Substitution by substitution: a nanobody against a DUF1120 domain-containing protein

The target is a DUF1120 domain-containing protein from Enterobacteriaceae: HHNSALNPTGKSNKLVQLGRKNSTLNITCTAPTLIAVTSKDNRQSTIVALNDTSYIEKAYDTLVDMKGTKNAFGLGSAPNGQKIGAASFGIDRSNGGIHAADDTGEIPVDLIQTDHWSAATPTWKASSNGAFCSLTSCSAIERGYSVAKTGELTPVAITAVTFPLLIDAAVNDNTILGSDETIKLDGNVTISVQYL

The starting nanobody, numbered sequentially and not by an antibody scheme, is: EVQLVESGGGLVQAGGSLRLSCAASGRTSSITSMGWFRQAPGKERTFVARILLSDGRTYYADSVKGRFTISRDNAKNTVYLQMNSLKPEDTAIYYCAAYEFNPAYGFEPYWGQGTQVTVSS

All structures and binding effects described here are computed predictions, not experimental measurements.

Does P103R disrupt the binder's association with the target?

Prediction: No, association is promoted. The binder's Pro103, in the CDR3 loop, has no steady contact with the target. Arginine puts a positive charge at the end of a long, flexible side chain and forms a salt bridge with the target's Asp103, which plausibly accounts for the gain. This variant becomes the reference, the best design so far and the one on which the next step builds.

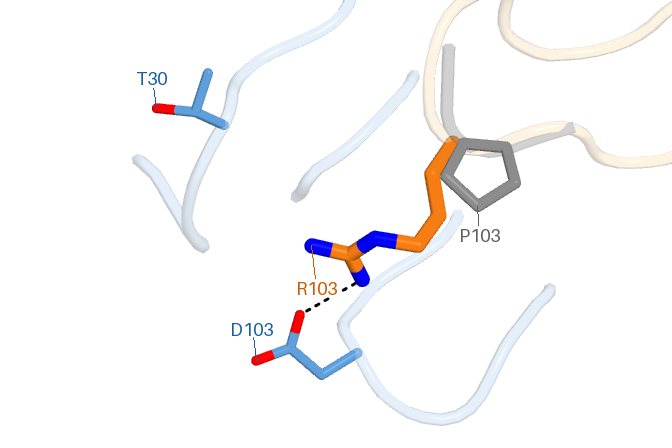
P103R near the target's Thr30 and Asp103, with the old side chain in gray, the new one in orange and target residues in blue. Throughout, dashed lines are the polar contacts of just the one model drawn; a bond that most other predictions lack is treated as absent in the text.

What is Y105H likely to do to binding?

Prediction: Likely nothing. The binder's Tyr105, in CDR3, only grazes the target's Thr28, and histidine does the same. With so little contact, the choice between these rings seems to matter little. The reference keeps tyrosine.

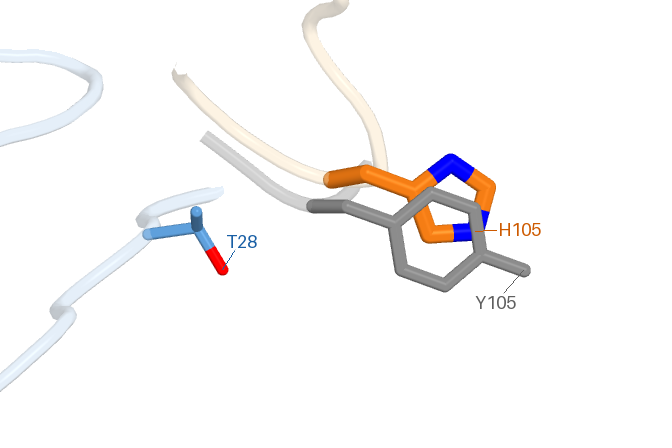
Y105H beside the target's Thr28.

Does the L52M+Y59T variant still hold onto the target as well as before?

Prediction: No, it is expected to hold on far less well. Both positions are in the binder's CDR2. Leu52 rests against the target's Glu106 and Pro108, while Tyr59 only brushes its Gly96, Pro108 and Val109. The variant cannot be placed reliably on the target, so there are no new contacts to inspect. A longer, more flexible methionine may fit poorly where leucine sat, but this step cannot separate that effect from the loss of the tyrosine ring. Neither substitution is kept.

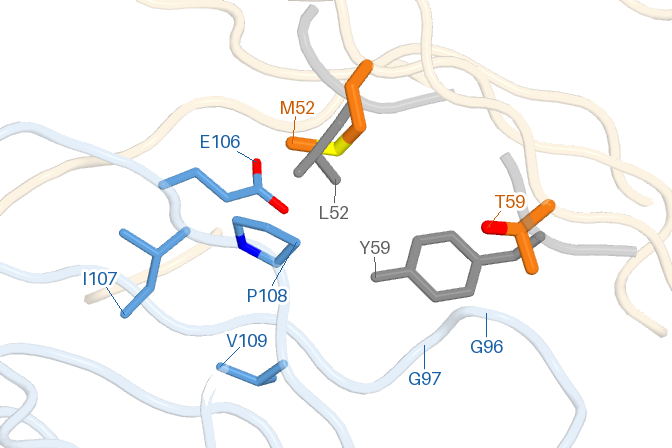
L52M+Y59T with the target's Gly96, Gly97 and Glu106 through Val109.

Is the L52H variant a better binder, a worse binder, or equivalent?

Prediction: A far worse binder. Here the binder's Leu52 changes alone, and that is enough to leave the model without a dependable bound arrangement. Leucine offers a nonpolar surface to the ring of the target's Pro108 and also lies against Glu106. Histidine is flat and more polar, and probably cannot reproduce that fit. Leucine stays.

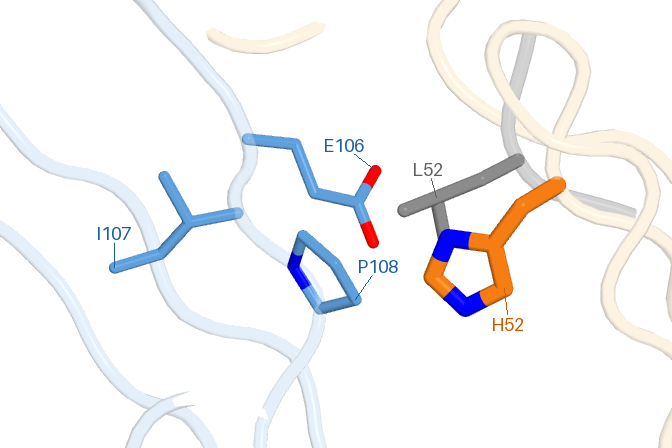
L52H with the target's Glu106, Ile107 and Pro108.

Does R50L strengthen the binding of the binder to the target?

Prediction: No, modelled binding gets much weaker. In the reference, Arg50 of CDR2 hydrogen-bonds to the backbone of the target's Gly96, both hydrogen-bonds to and lies against its His99, and forms a salt bridge with its Glu106. A leucine side chain has no charge and no hydrogen-bond donors, and no convincing complex emerges with it. Loss of this polar network is the likely cause, and Arg50 is retained.

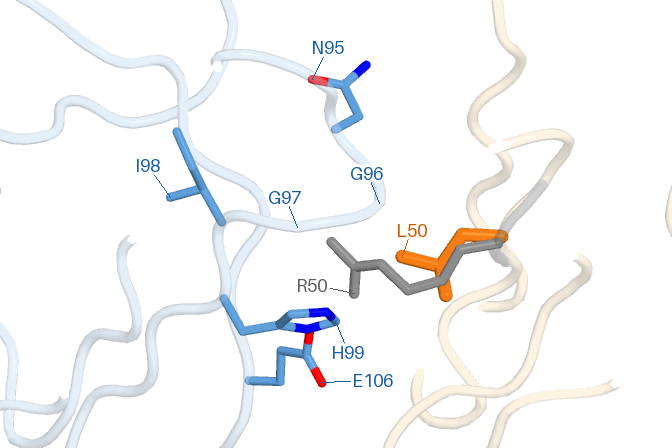
R50L with the target's Asn95 through His99, and Glu106.

Does Y99F disrupt the binder's association with the target?

Prediction: No, association is essentially unaffected. The binder's Tyr99, in CDR3, leans on the target's His99, and phenylalanine preserves the contact. Tyrosine and phenylalanine differ only by a hydroxyl group, so the ring appears to be the useful part. With no clear gain, the reference keeps Tyr99.

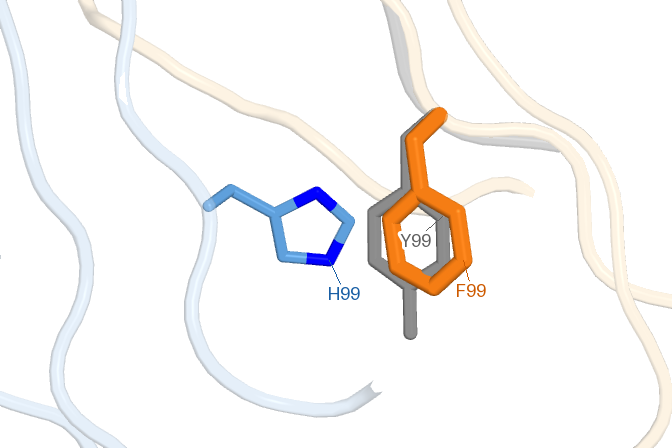
Y99F beside the target's His99.

What is T32I+Y99F likely to do to binding?

Prediction: Likely diminish it greatly. The binder's Thr32, in CDR1, sits against the target's Glu106 and hydrogen-bonds to it, while the binder's Tyr99 meets the target's His99. With both replaced, the binder's placement becomes uncertain. Because Y99F alone is neutral, suspicion falls on T32I, although a joint effect is possible. Isoleucine branches as threonine does, but it is bulkier and has no hydroxyl to offer a carboxylate. The pair is discarded.

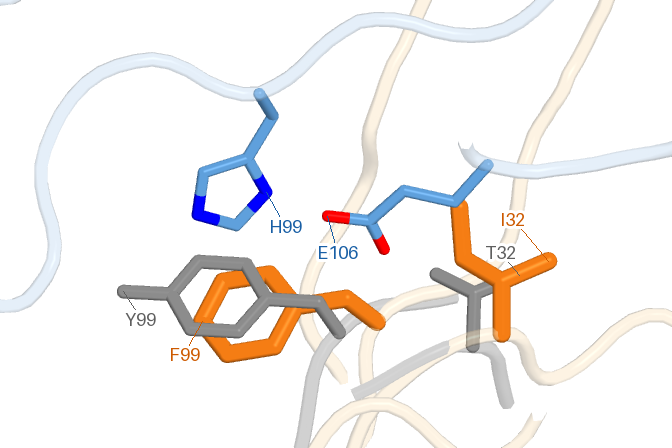
T32I+Y99F with the target's His99 and Glu106.

Does the F101H variant still hold onto the target as well as before?

Prediction: No, its computed hold is far poorer. The binder's Phe101, in CDR3, covers the target's Ala101 and Ala160, whose methyl groups make a small nonpolar patch. The histidine variant yields no trustworthy complex. Histidine is still aromatic, but its ring nitrogens favor water or polar partners, so burying them against alanines is probably costly. The reference is unchanged.

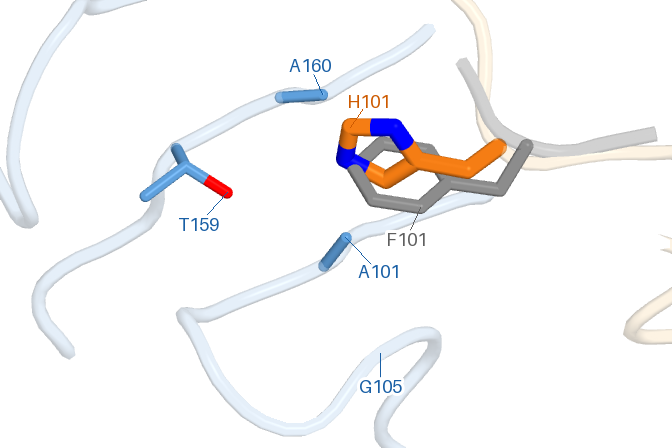
F101H, overlaid on the reference's pose, with the target's Ala101, Gly105, Thr159 and Ala160.

Does L52I make a better binder, a worse binder, or an equivalent one?

Prediction: A far worse binder. The packing of the binder's Leu52 against the target's Glu106 and Pro108 gives way to a complex too uncertain to interpret. Isoleucine matches leucine in size and is similarly nonpolar, but it branches one carbon nearer the backbone. Together with the histidine result, this suggests that the site demands a particular shape and that hydrophobicity alone is insufficient. Leu52 again stays.

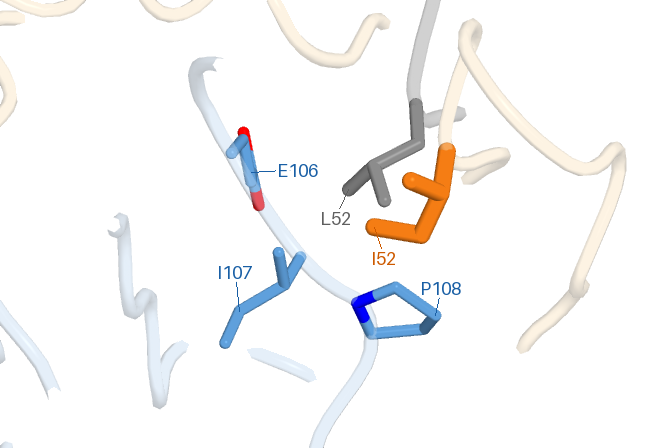
L52I with the target's Glu106, Ile107 and Pro108.

Does F101L strengthen the binding of the binder to the target?

Prediction: Yes, it strengthens modelled binding. Leucine at this CDR3 position keeps phenylalanine's contact with the target's Ala101 but not with Ala160. Elsewhere, the binder's framework residue Phe47 loses touch with the target's Gly96, and the binder's Arg103 loses its salt bridge to the target's Asp103. These losses do not explain an improvement. Comparing phenylalanine, histidine and leucine does suggest that the position needs a nonpolar side chain and can do without a ring. F101L joins P103R in the reference.

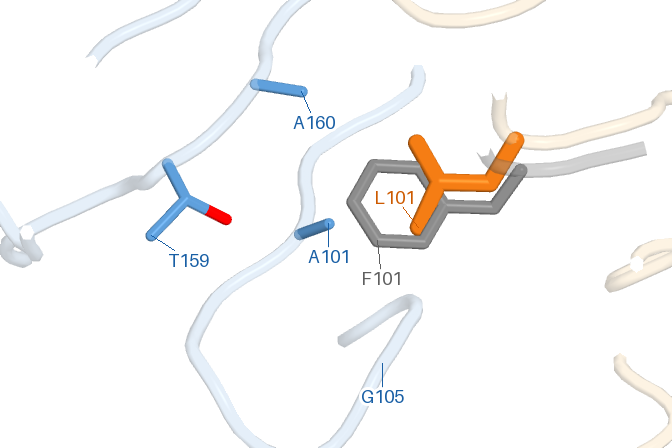
F101L with the target's Ala101, Gly105, Thr159 and Ala160.

Does E108K disrupt the binder's association with the target?

Prediction: No, association is promoted. Neither glutamate nor lysine at this CDR3 position makes lasting contact with the target. Elsewhere, however, the binder's Phe47 returns to the target's Gly96, and the binder's Arg50 gains a hydrogen bond to the backbone of the target's Ile98. The effect seems indirect: reversing the charge might alter how the loop sits, or suit a target surface that carries the acidic Asp103, Glu106 and Asp110. E108K is carried forward.

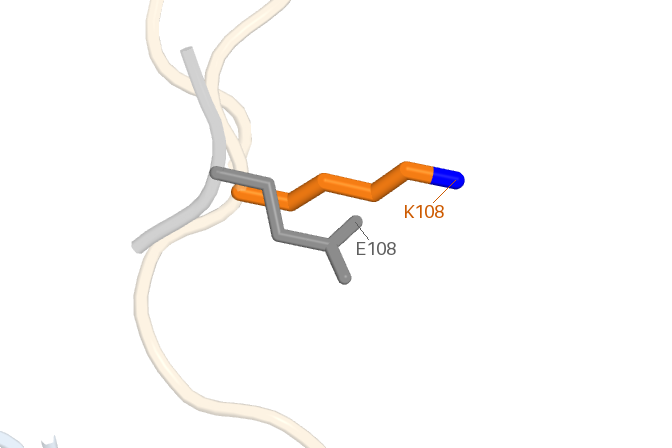
E108K, with no target residue close enough to be drawn.

What is P109D likely to do to binding?

Prediction: Likely diminish it. The binder's Pro109, in CDR3, has no stable partner on the target, and neither does aspartate, so the contacts offer no explanation. Proline restricts the backbone and may help hold the loop in shape, and an added negative charge may be unwelcome near an acidic site. Both ideas are conjecture. The reference keeps proline.

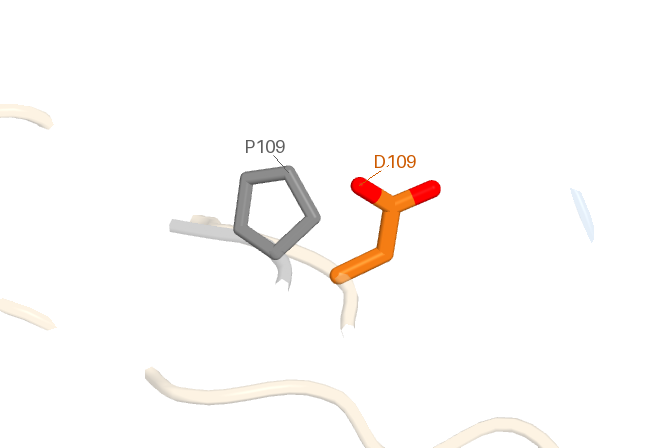
P109D, with no target residue near enough to appear.

Does the F107W variant still hold onto the target as well as before?

Prediction: No, it is expected to hold on less well. The binder's Phe107, in CDR3, nestles among the target's His99, Ala100, Ala101, Glu106 and Ala160. Tryptophan keeps all of these and reaches Val161 too. Hydrogen bonds also appear between the binder's Ser54 and the target's Glu106 backbone, and between the binder's Arg103 backbone and the target's Thr28.

Meanwhile, the binder's Leu101 loses the packing it has in the reference against the target's Ala101 and Gly105. The larger ring may displace that leucine, at a cost the new contacts do not repay. Added contacts are therefore no guarantee of a better prediction. Phe107 stays.

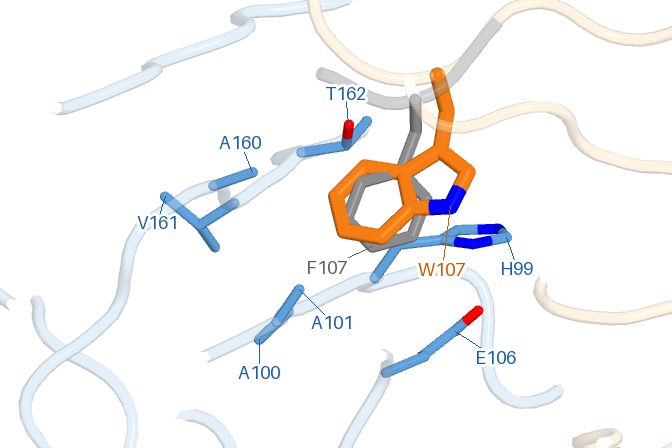
F107W with the target's His99, Ala100, Ala101, Glu106 and Ala160 through Thr162.

Is the S30G variant a better binder, a worse binder, or equivalent?

Prediction: Equivalent. The binder's Ser30, in CDR1, does not engage the target in any sustained way, and nor does glycine. Removing this small side chain and freeing the backbone seems to cost little and gain little. Serine remains in the reference.

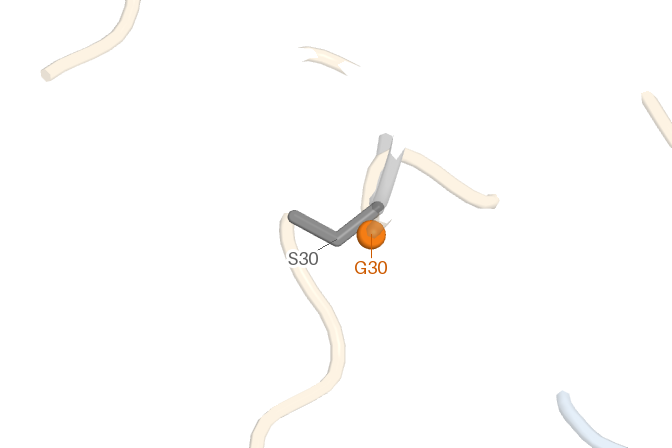
S30G, with no target residue within drawing range.

Does D55S+Y59R strengthen the binding of the binder to the target?

Prediction: Yes, it strengthens computed binding. In the binder's CDR2, Asp55 only skims the target's Pro108, and serine makes no steady contact. The binder's Tyr59 is also marginal, lightly touching the target's Asn95, Pro108 and Val109 in this reference. Arginine in its place forms a salt bridge with the target's Asp110 and hydrogen-bonds to its Thr150 and Val109 backbone.

Elsewhere, the binder's framework residue Phe37 settles against the target's Asn95, and its Leu52 against the target's Ile107, while its Arg50 gives up the salt bridge to Glu106. The new contacts make Arg59 a plausible contributor, but D55S also removes a negative charge, and neither is tested alone. Both enter the reference.

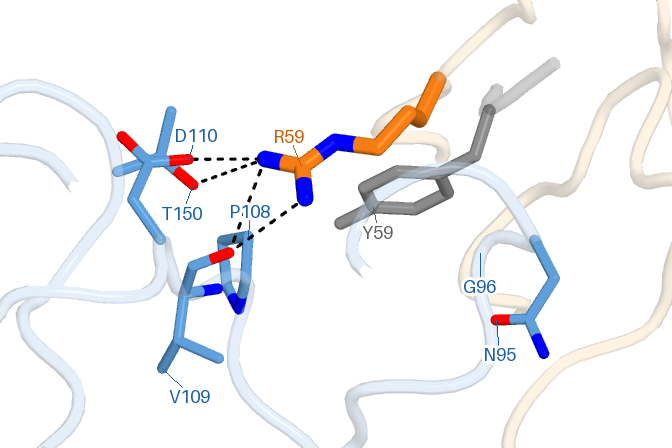
Y59R with the target's Asn95, Gly96, Pro108, Val109, Asp110 and Thr150.

Does F107Q disrupt the binder's association with the target?

Prediction: Yes, association is severely disrupted. The ring of the binder's Phe107 spans the target's His99, Ala100, Ala101, Glu106 and Ala160, whereas with glutamine the model finds no credible way to seat the binder. A flexible, polar amide is probably a poor cover for this alanine-rich surface. Taken with the milder setback from tryptophan, this points to a need for a nonpolar group of about phenylalanine's size. The substitution is dropped.

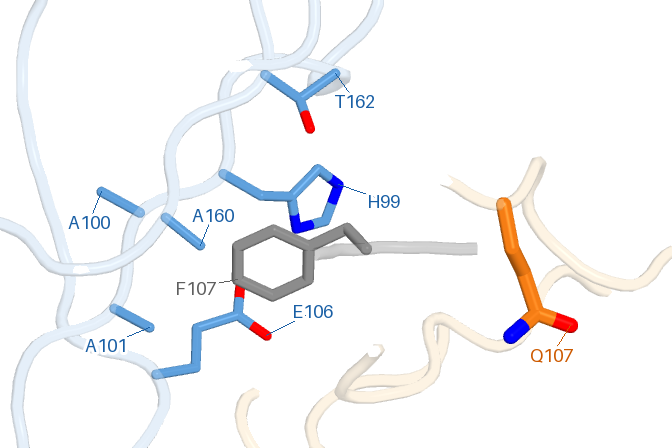
F107Q, overlaid on the reference's pose, with the target's His99, Ala100, Ala101, Glu106, Ala160 and Thr162.

The best design overall carries D55S+Y59R+F101L+P103R+E108K. It is predicted to be a far better binder than the start, and its interface is modelled with confidence.

Its sequence is: EVQLVESGGGLVQAGGSLRLSCAASGRTSSITSMGWFRQAPGKERTFVARILLSSGRTRYADSVKGRFTISRDNAKNTVYLQMNSLKPEDTAIYYCAAYELNRAYGFKPYWGQGTQVTVSS

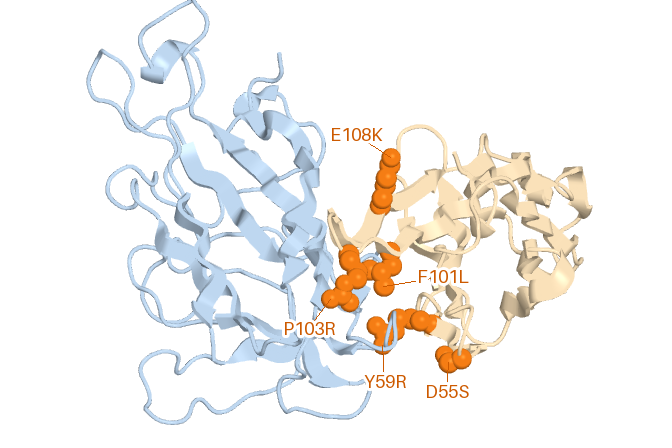
The whole final complex, with the target in pale blue, the binder in pale orange and the side chains that differ from the start as orange spheres.

What does this target want from a binder? The predictions favor positive charges and hydrogen-bond donors facing its acidic side chains and exposed backbone. In the final model, the binder's Arg50 bonds to the target's His99 and to the backbone of Gly96 and Ile98. The binder's Arg59 engages the target's Val109, Asp110 and Thr150. Its Arg103 once more pairs with the target's Asp103 and also reaches the backbone of the target's Thr30. The binder's small, hydroxyl-bearing Thr32 and Ser33 hydrogen-bond to the target's Glu106.

The predictions also favor closely fitted nonpolar side chains on the binder: Leu52 against the target's Glu106 through Pro108, Leu101 against its Ala101 and Gly105, and Phe107 across its alanine-rich patch. Either tyrosine or phenylalanine serves at binder position 99. The framework's Phe37 and Phe47 cover the target loop around Asn95, though no step tests them.

The changes the predictions disfavor in the binder are polar side chains at positions 52, 101 and 107, altered branching at 52, extra bulk at 107, aspartate in place of Pro109, and nonpolar replacements for Arg50 and probably Thr32. Positions away from the target still deserve attention, since the favored Lys108 helps in the model without any steady contact of its own.